User: The target is flagellar protein FlhE from Pseudomonas, and the binder is a nanobody, each numbered sequentially along its chain.

Target: MVINMLKTFAFAMTATGLAVFSTTASAGEYQSSVMLPAVFAKNYDYTAYLPVKGSPPSNVNISNVTWNWSVVGWPDQFSVRLCAGTASNCIDVSRQRSSSTNSFFAHNPNKQFFYILRAGTNTLVPVGGQEGKITVQW

Starting nanobody: QVQLVQSGGGLVQAGGSLRLSCAASVRLSDLIPMGWYRQAPGKQRELVADIASDGRTLYADSGKGRFTISRDNAKNTVYLQMNRLKPEDTAVYYCHAYDPRFRGGMAWGQGTQVTVSS

In silico complex, binder last:
Amino acid sequence: MVINMLKTFAFAMTATGLAVFSTTASAGEYQSSVMLPAVFAKNYDYTAYLPVKGSPPSNVNISNVTWNWSVVGWPDQFSVRLCAGTASNCIDVSRQRSSSTNSFFAHNPNKQFFYILRAGTNTLVPVGGQEGKITVQW
Amino acid sequence: QVQLVQSGGGLVQAGGSLRLSCAASVRLSDLIPMGWYRQAPGKQRELVADIASDGRTLYADSGKGRFTISRDNAKNTVYLQMNRLKPEDTAVYYCHAYDPRFRGGMAWGQGTQVTVSS
């Protein structure tokens, strides 16, 4: 009686197990970089687009984004945002030149990432640009 | 999108001079800023000099006092005058521009080799 239930359960588990393996192959990552422009204008948004690399899927969510950005010095009131797709989908990364986030989990890895740089009213300009980078994982 | 066409460069002995040119397909007043980066073998691309539409300049320390960036609005051309060249200045030099009207912002020229022999 118990043996017959185990035999039926084992048969169903085998079929289910094969189907599960065929549906899980979407994990991946890409890395991208861009040279950030020198910022001469105060109170003006400068964009720097990070090319999408490879063919990231459109049917899975981002699991993690790691960023690194740099400019010459550490200018006062200088802001940096990291954005996915549109400027309405940004995080403020001004205080952390390198870190990671799961805040883009609602987006797919095929979205175009970009930095927005802005010198404030009291920022000493020009601010020399250096490299901006990301790693997008899903 | 803006196109940038570079000229100048080549082989020069240490202590010599070169003038690089970069012609833009749009008015220079629409580019904020325009300038030059360089990349030596095995190194990252680094700033050399920038010039804003109002004439303000930015120089990297490596070329300060030896390099001069200038512009000619009538010719839509930016120049980099490089004096007292050193072997360490050997690199591919890239003109660049930021065009706020073009999505993506940054445009690059094709690159010009500068080789400084000792």

Expert: Every structure and outcome discussed here is computed, not measured.

User: What happens with I32L, P33S, S53R and G105Y together?

Expert: Predicted affinity increases, and all four substitutions carry forward. In CDR1, Ile32 only grazes the target's Tyr46, whereas Leu32 rests against both Tyr44 and Tyr46. Ser33 keeps proline's contact with target Phe40 but loses Ala38. Neither Arg53 nor Tyr105 touches the target steadily, though the backbone of the binder's Arg103 gains a hydrogen bond to target Thr47. Leucine may fit the aromatic rings better, but no single substitution can be credited.

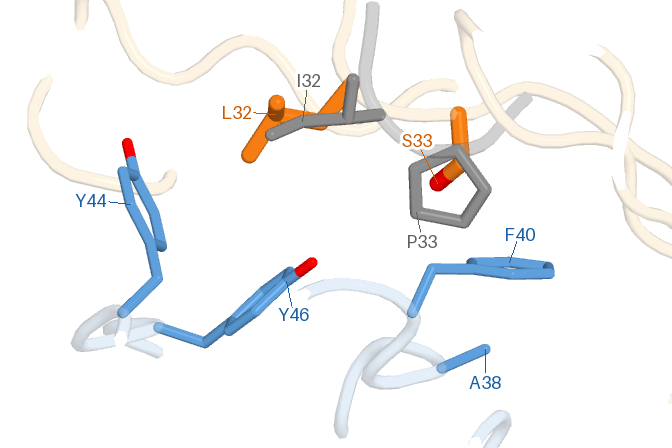
I32L and P33S beside target Ala38, Phe40, Tyr44 and Tyr46, with old side chains gray, new ones orange and target residues blue. Only one of the repeated predictions is pictured each time, with dashes for its possible hydrogen bonds; the discussion ignores those that don't recur across predictions.

User: What about L32I with Y98V?

Expert: This variant scores far below the best design so far. Ile32 keeps leucine's contacts. In CDR3, however, Tyr98 lies against target Pro37 and Tyr46 and hydrogen-bonds to the Thr47 backbone, while Val98 retains only Tyr46. The binder's Arg103 also stops leaning on target Tyr49. Valine is short and has no hydroxyl, so Y98V is the likelier cause.

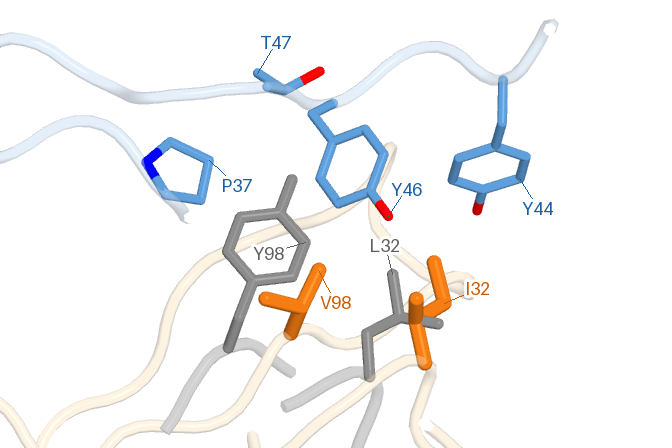
Y98V and L32I with target Pro37, Tyr44, Tyr46 and Thr47.

User: How do R56P, L58A, R103Y and G104L fare?

Expert: The variant is predicted to bind far worse, and cannot be placed reliably on the target. Beforehand, Arg56 in CDR2 lies against target Phe40 and hydrogen-bonds to its backbone, while Leu58 touches Phe40 and Pro126. In CDR3, Arg103 hydrogen-bonds to target Thr47 and Tyr49, and Gly104 brushes Thr47. Proline cannot donate arginine's hydrogen bond and alanine lacks leucine's reach, but the damage could come from either loop.

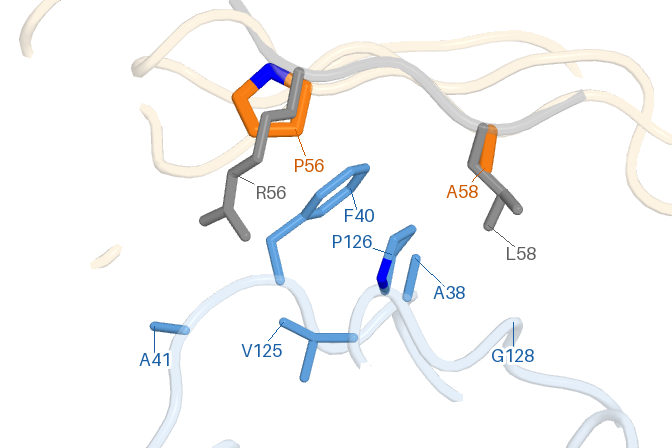
L58A and R56P, laid onto the earlier design's pose, near target Phe40, Ala41 and Pro126.

User: And I51R, T57H, L58M and R103N?

Expert: The predicted effect is negative. Binder positions 51 and 57 only skim the target, before and after. Met58 keeps target Pro126 but trades Phe40 for Gly128. Asn103 still hydrogen-bonds to target Thr47 but gives up Tyr49, which the binder's Tyr105 now touches. Less nonpolar cover on Phe40 may contribute, though the substitutions cannot be separated.

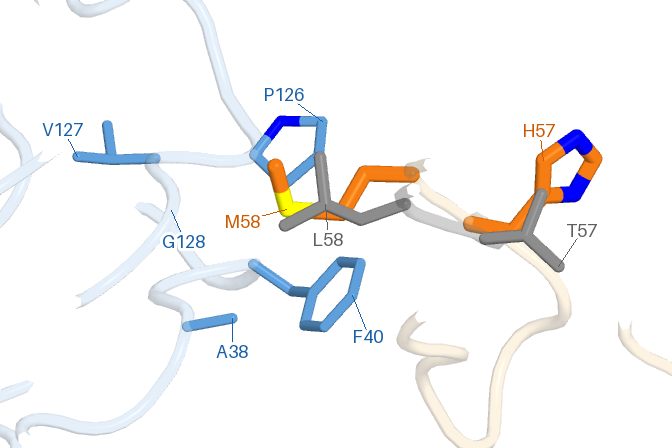
L58M and T57H near target Phe40, Pro126 and Gly128.

User: What do S33G and L58V do?

Expert: Predicted affinity decreases sharply, and no dependable binding arrangement emerges. The binder's Ser33 and Leu58 both touch target Phe40, with Leu58 also reaching Pro126. Both replacements are smaller, so they may leave the Phe40 ring poorly enclosed, and glycine could also loosen CDR1.

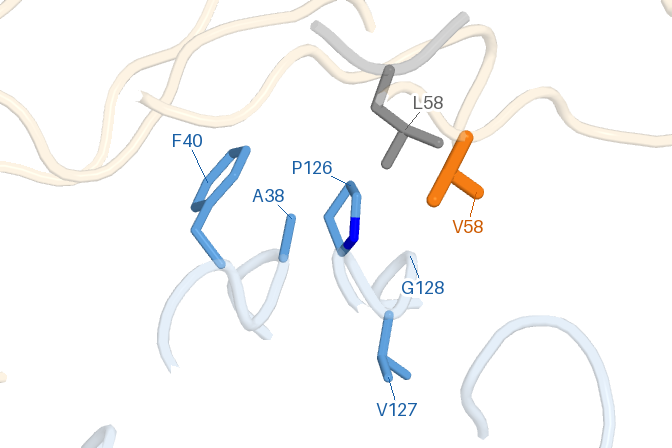
L58V near target Ala38, Phe40 and Pro126.

User: How does I51M with R103E compare?

Expert: It scores above the best design so far and takes its place. Met51, like isoleucine, has only a glancing contact with target Phe40. Glu103 loses arginine's hydrogen bonds to target Thr47 and Tyr49 and makes no lasting contact, while the binder's Tyr105 settles against both residues. A tyrosine ring may suit that surface better than a flexible, charged chain. Yet Tyr105 also reaches Tyr49 in the lower-scoring variant containing R103N, so that contact alone does not ensure a gain.

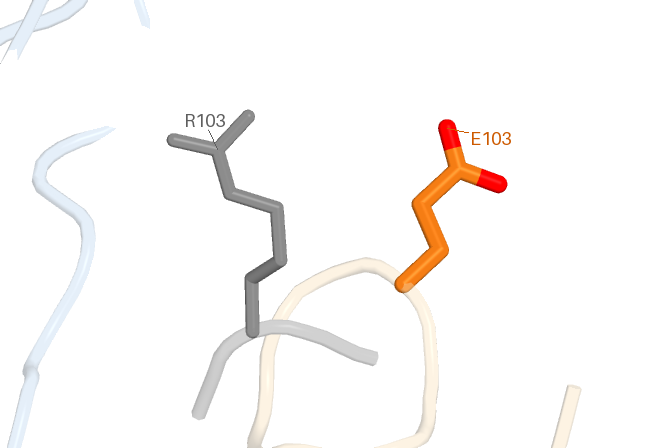
R103E, with the old binder laid onto the new pose and no target residue close enough to be drawn.

User: What follows from S33G and M51L?

Expert: The predicted effect is strongly negative, with the binder's position left uncertain. Before the change, Ser33 sits against target Phe40, which Met51 hardly meets. Both variants containing S33G lose a reliable pose, which casts suspicion on the glycine, although it is never tested alone.

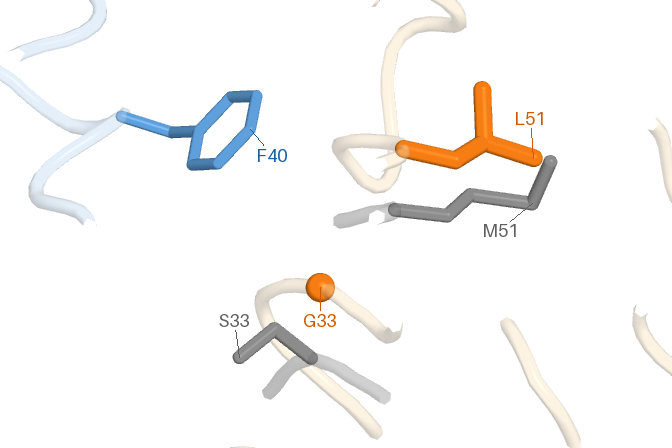
S33G and M51L beside target Phe40.

User: What about L31I and G104Q?

Expert: This pair is predicted to bind better, and both substitutions are kept. Binder position 31 has no consistent target contact with either side chain. Gly104 just brushes target Tyr49, whereas Gln104 lies against that ring and hydrogen-bonds to target Gln112. Glutamine offers both length and a polar amide tip, making it the more plausible source of the gain, though L31I could act indirectly.

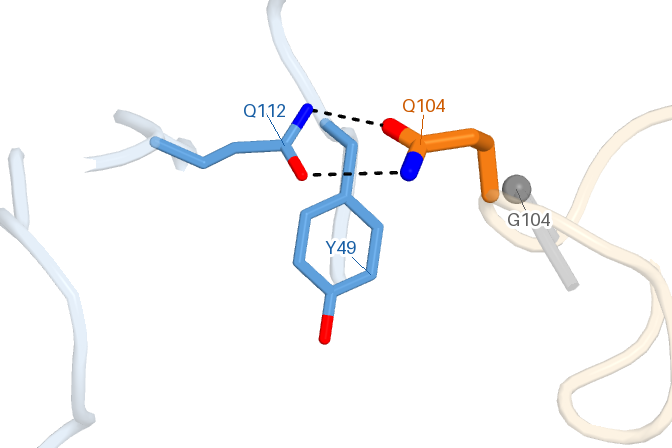
G104Q with target Tyr49 and Gln112.

User: How do R56Y and Y98M turn out?

Expert: They score far below the best design so far, and the modelled complex becomes unreliable. The binder's Arg56 normally hydrogen-bonds to the target backbone at Phe40, and Tyr98 does so at Thr47 while touching Pro37 and Tyr46. Methionine has no ring or hydroxyl, and tyrosine lacks arginine's flexibility and charge, so both anchors may be disrupted.

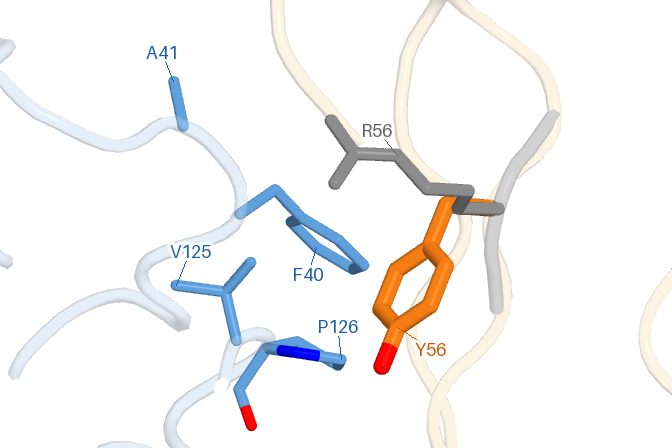
R56Y, laid onto the earlier design's pose, near target Phe40, Ala41, Val125 and Pro126.

User: And L32M with Y105R?

Expert: Predicted affinity is about unchanged, so the best design so far stays. Leu32 at this stage touches target Tyr44, and Met32 adds Tyr46. Arg105 covers target Thr47 and Tyr49 just as tyrosine does, perhaps using its long chain and flat end in place of the ring. Both positions appear to accept another large side chain, unless the two effects cancel.

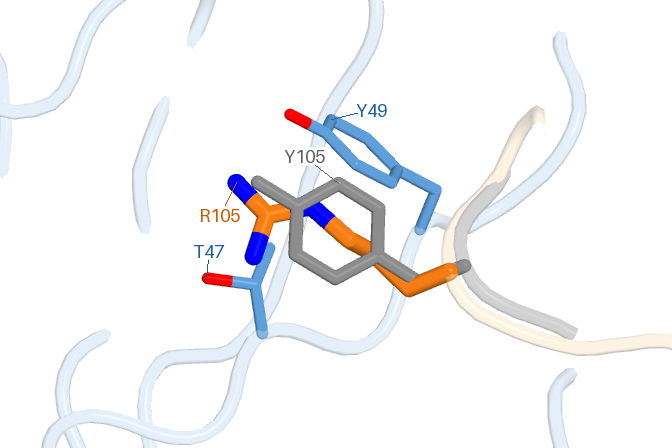
Y105R with target Thr47 and Tyr49.

User: What happens with Q104G and Y105G?

Expert: There is a large decrease in predicted affinity. The binder loses Gln104's hydrogen bond to target Gln112, Tyr105's contact with target Thr47, and the close fit of both against Tyr49. The glycines merely graze Tyr49. This suggests that the patch needs side chains to cover it, and adjacent glycines may also make CDR3 too flexible.

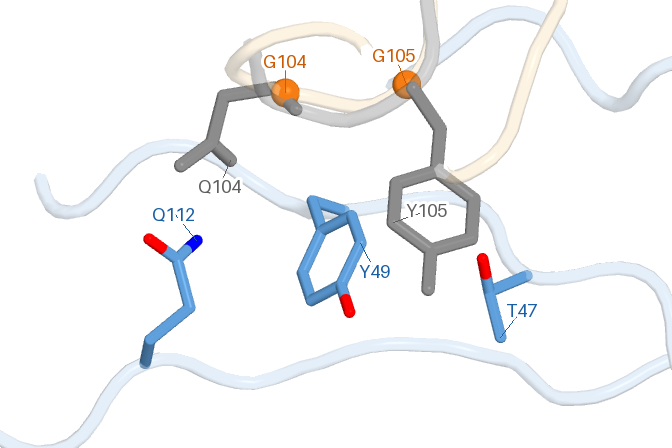
Q104G and Y105G with target Thr47, Tyr49 and Gln112.

User: What about Y98R and Q104M?

Expert: The variant is predicted to bind much worse, with no trustworthy placement to inspect. Arginine puts a charge where the binder's Tyr98 fits against target Pro37, Tyr46 and Thr47, and methionine lacks the amide with which Gln104 bonds to target Gln112. Every variant replacing Tyr98 falls steeply, suggesting that its ring and hydroxyl matter, although each carries another substitution.

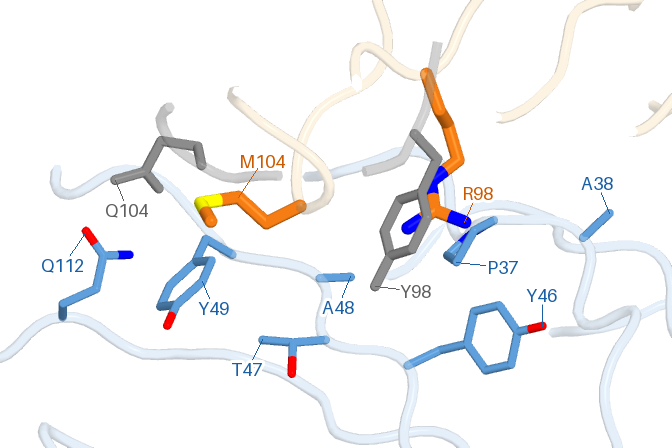
Y98R and Q104M near target Pro37, Tyr46, Thr47, Tyr49 and Gln112.

User: How do A52L, R56I, T57I and Q104G do?

Expert: This combination scores far below the best design so far, and its pose cannot be established. The binder's small Ala52 sits directly against target Phe40, so leucine may crowd the ring. Ile56 cannot form arginine's side-chain hydrogen bond, and Gly104 cannot supply glutamine's contacts with target Tyr49 and Gln112. Thr57 is only marginally involved beforehand. Several of these changes could contribute.

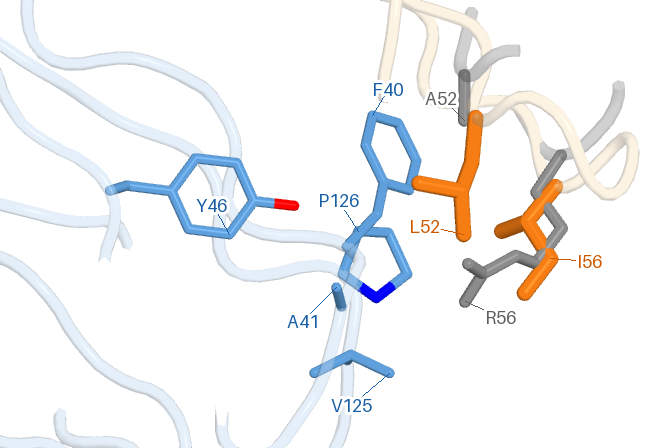
R56I and A52L near target Phe40, Ala41 and Tyr46.

User: What is the effect of D50T with Y105R?

Expert: The predicted effect is negative. In CDR2, Asp50 touches target Ala38 and Phe40, while Thr50 keeps only Phe40. Arg105 again preserves the contacts with target Thr47 and Tyr49, and the binder's Leu32 gains Tyr46. Since Y105R makes little difference alongside L32M, D50T is the likelier cause, perhaps because threonine fits less well beside Ala38.

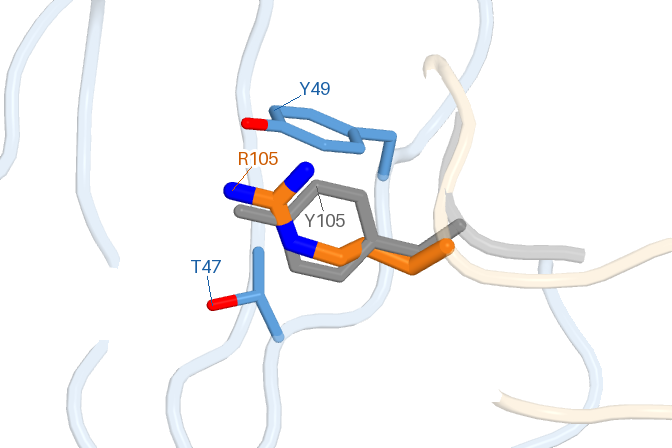
Y105R beside target Thr47 and Tyr49.

User: And R56G with P100D?

Expert: Predicted affinity decreases. In CDR3, Asp100 forms a hydrogen bond to target Tyr44, which Pro100 only skims. Gly56, however, loses arginine's hydrogen bond to the target's Phe40 backbone and nearly all contact with that residue. The new bond seemingly fails to compensate, though removing proline may carry its own cost.

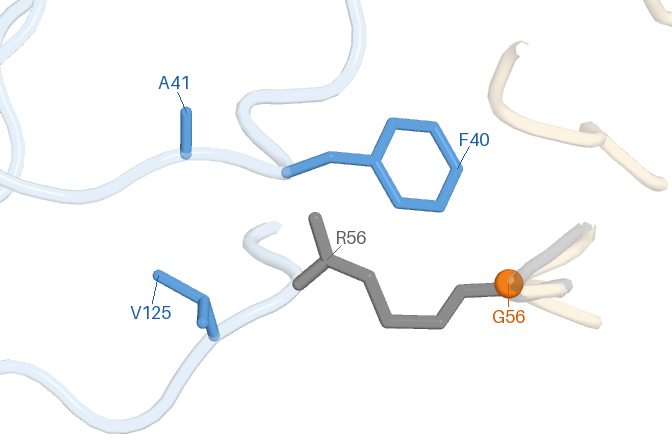
R56G near target Phe40, Ala41 and Val125.

User: Which design comes out best overall?

Expert: The one carrying L31I, I32L, P33S, I51M, S53R, R103E, G104Q and G105Y. It scores far above the starting nanobody, and its interface is predicted with confidence.

Final nanobody: QVQLVQSGGGLVQAGGSLRLSCAASVRLSDILSMGWYRQAPGKQRELVADMARDGRTLYADSGKGRFTISRDNAKNTVYLQMNRLKPEDTAVYYCHAYDPRFEQYMAWGQGTQVTVSS

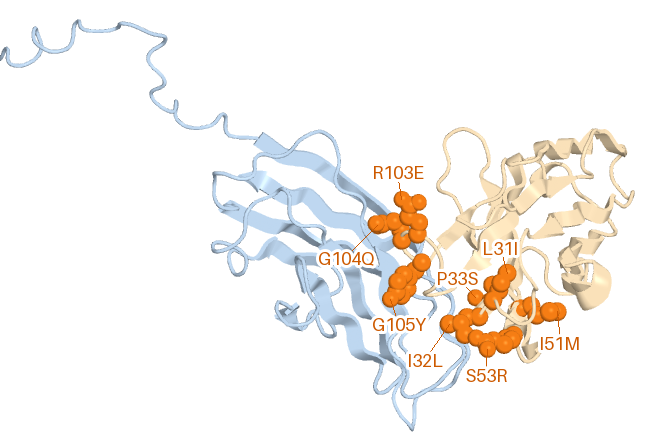
The whole final complex, with the target pale blue, the binder pale orange and side chains that differ from the start as orange spheres.

User: What does this target want from a binder?

Expert: The predictions favor a close fit around target Phe40, made by binder Ser33, Asp50, a small Ala52, a nonpolar Leu58 that also reaches Pro126, and Arg56 with its hydrogen bond to the target backbone. They favor tyrosine at binder position 98, spanning target Pro37 and Tyr46 and bonding to Thr47. Target Tyr49 appears best served by glutamine at 104, which also bonds to target Gln112, and a large side chain such as tyrosine or arginine at 105. Leucine or methionine at 32 suits target Tyr44, while position 103 need not make contact.

Other contacts are present but untested: binder Tyr37, Arg45 and Trp108 meet target Met35, binder Met106 touches target Val34, Pro37 and Ala48, and binder Gln44 hydrogen-bonds to target Glu131.

The predictions argue against replacing binder Tyr98 or Arg56, shortening Leu58, putting threonine at 50 or glycine at 33, and stripping the side chains from 104 and 105. Because every variant combines substitutions, these preferences for individual positions remain inferences.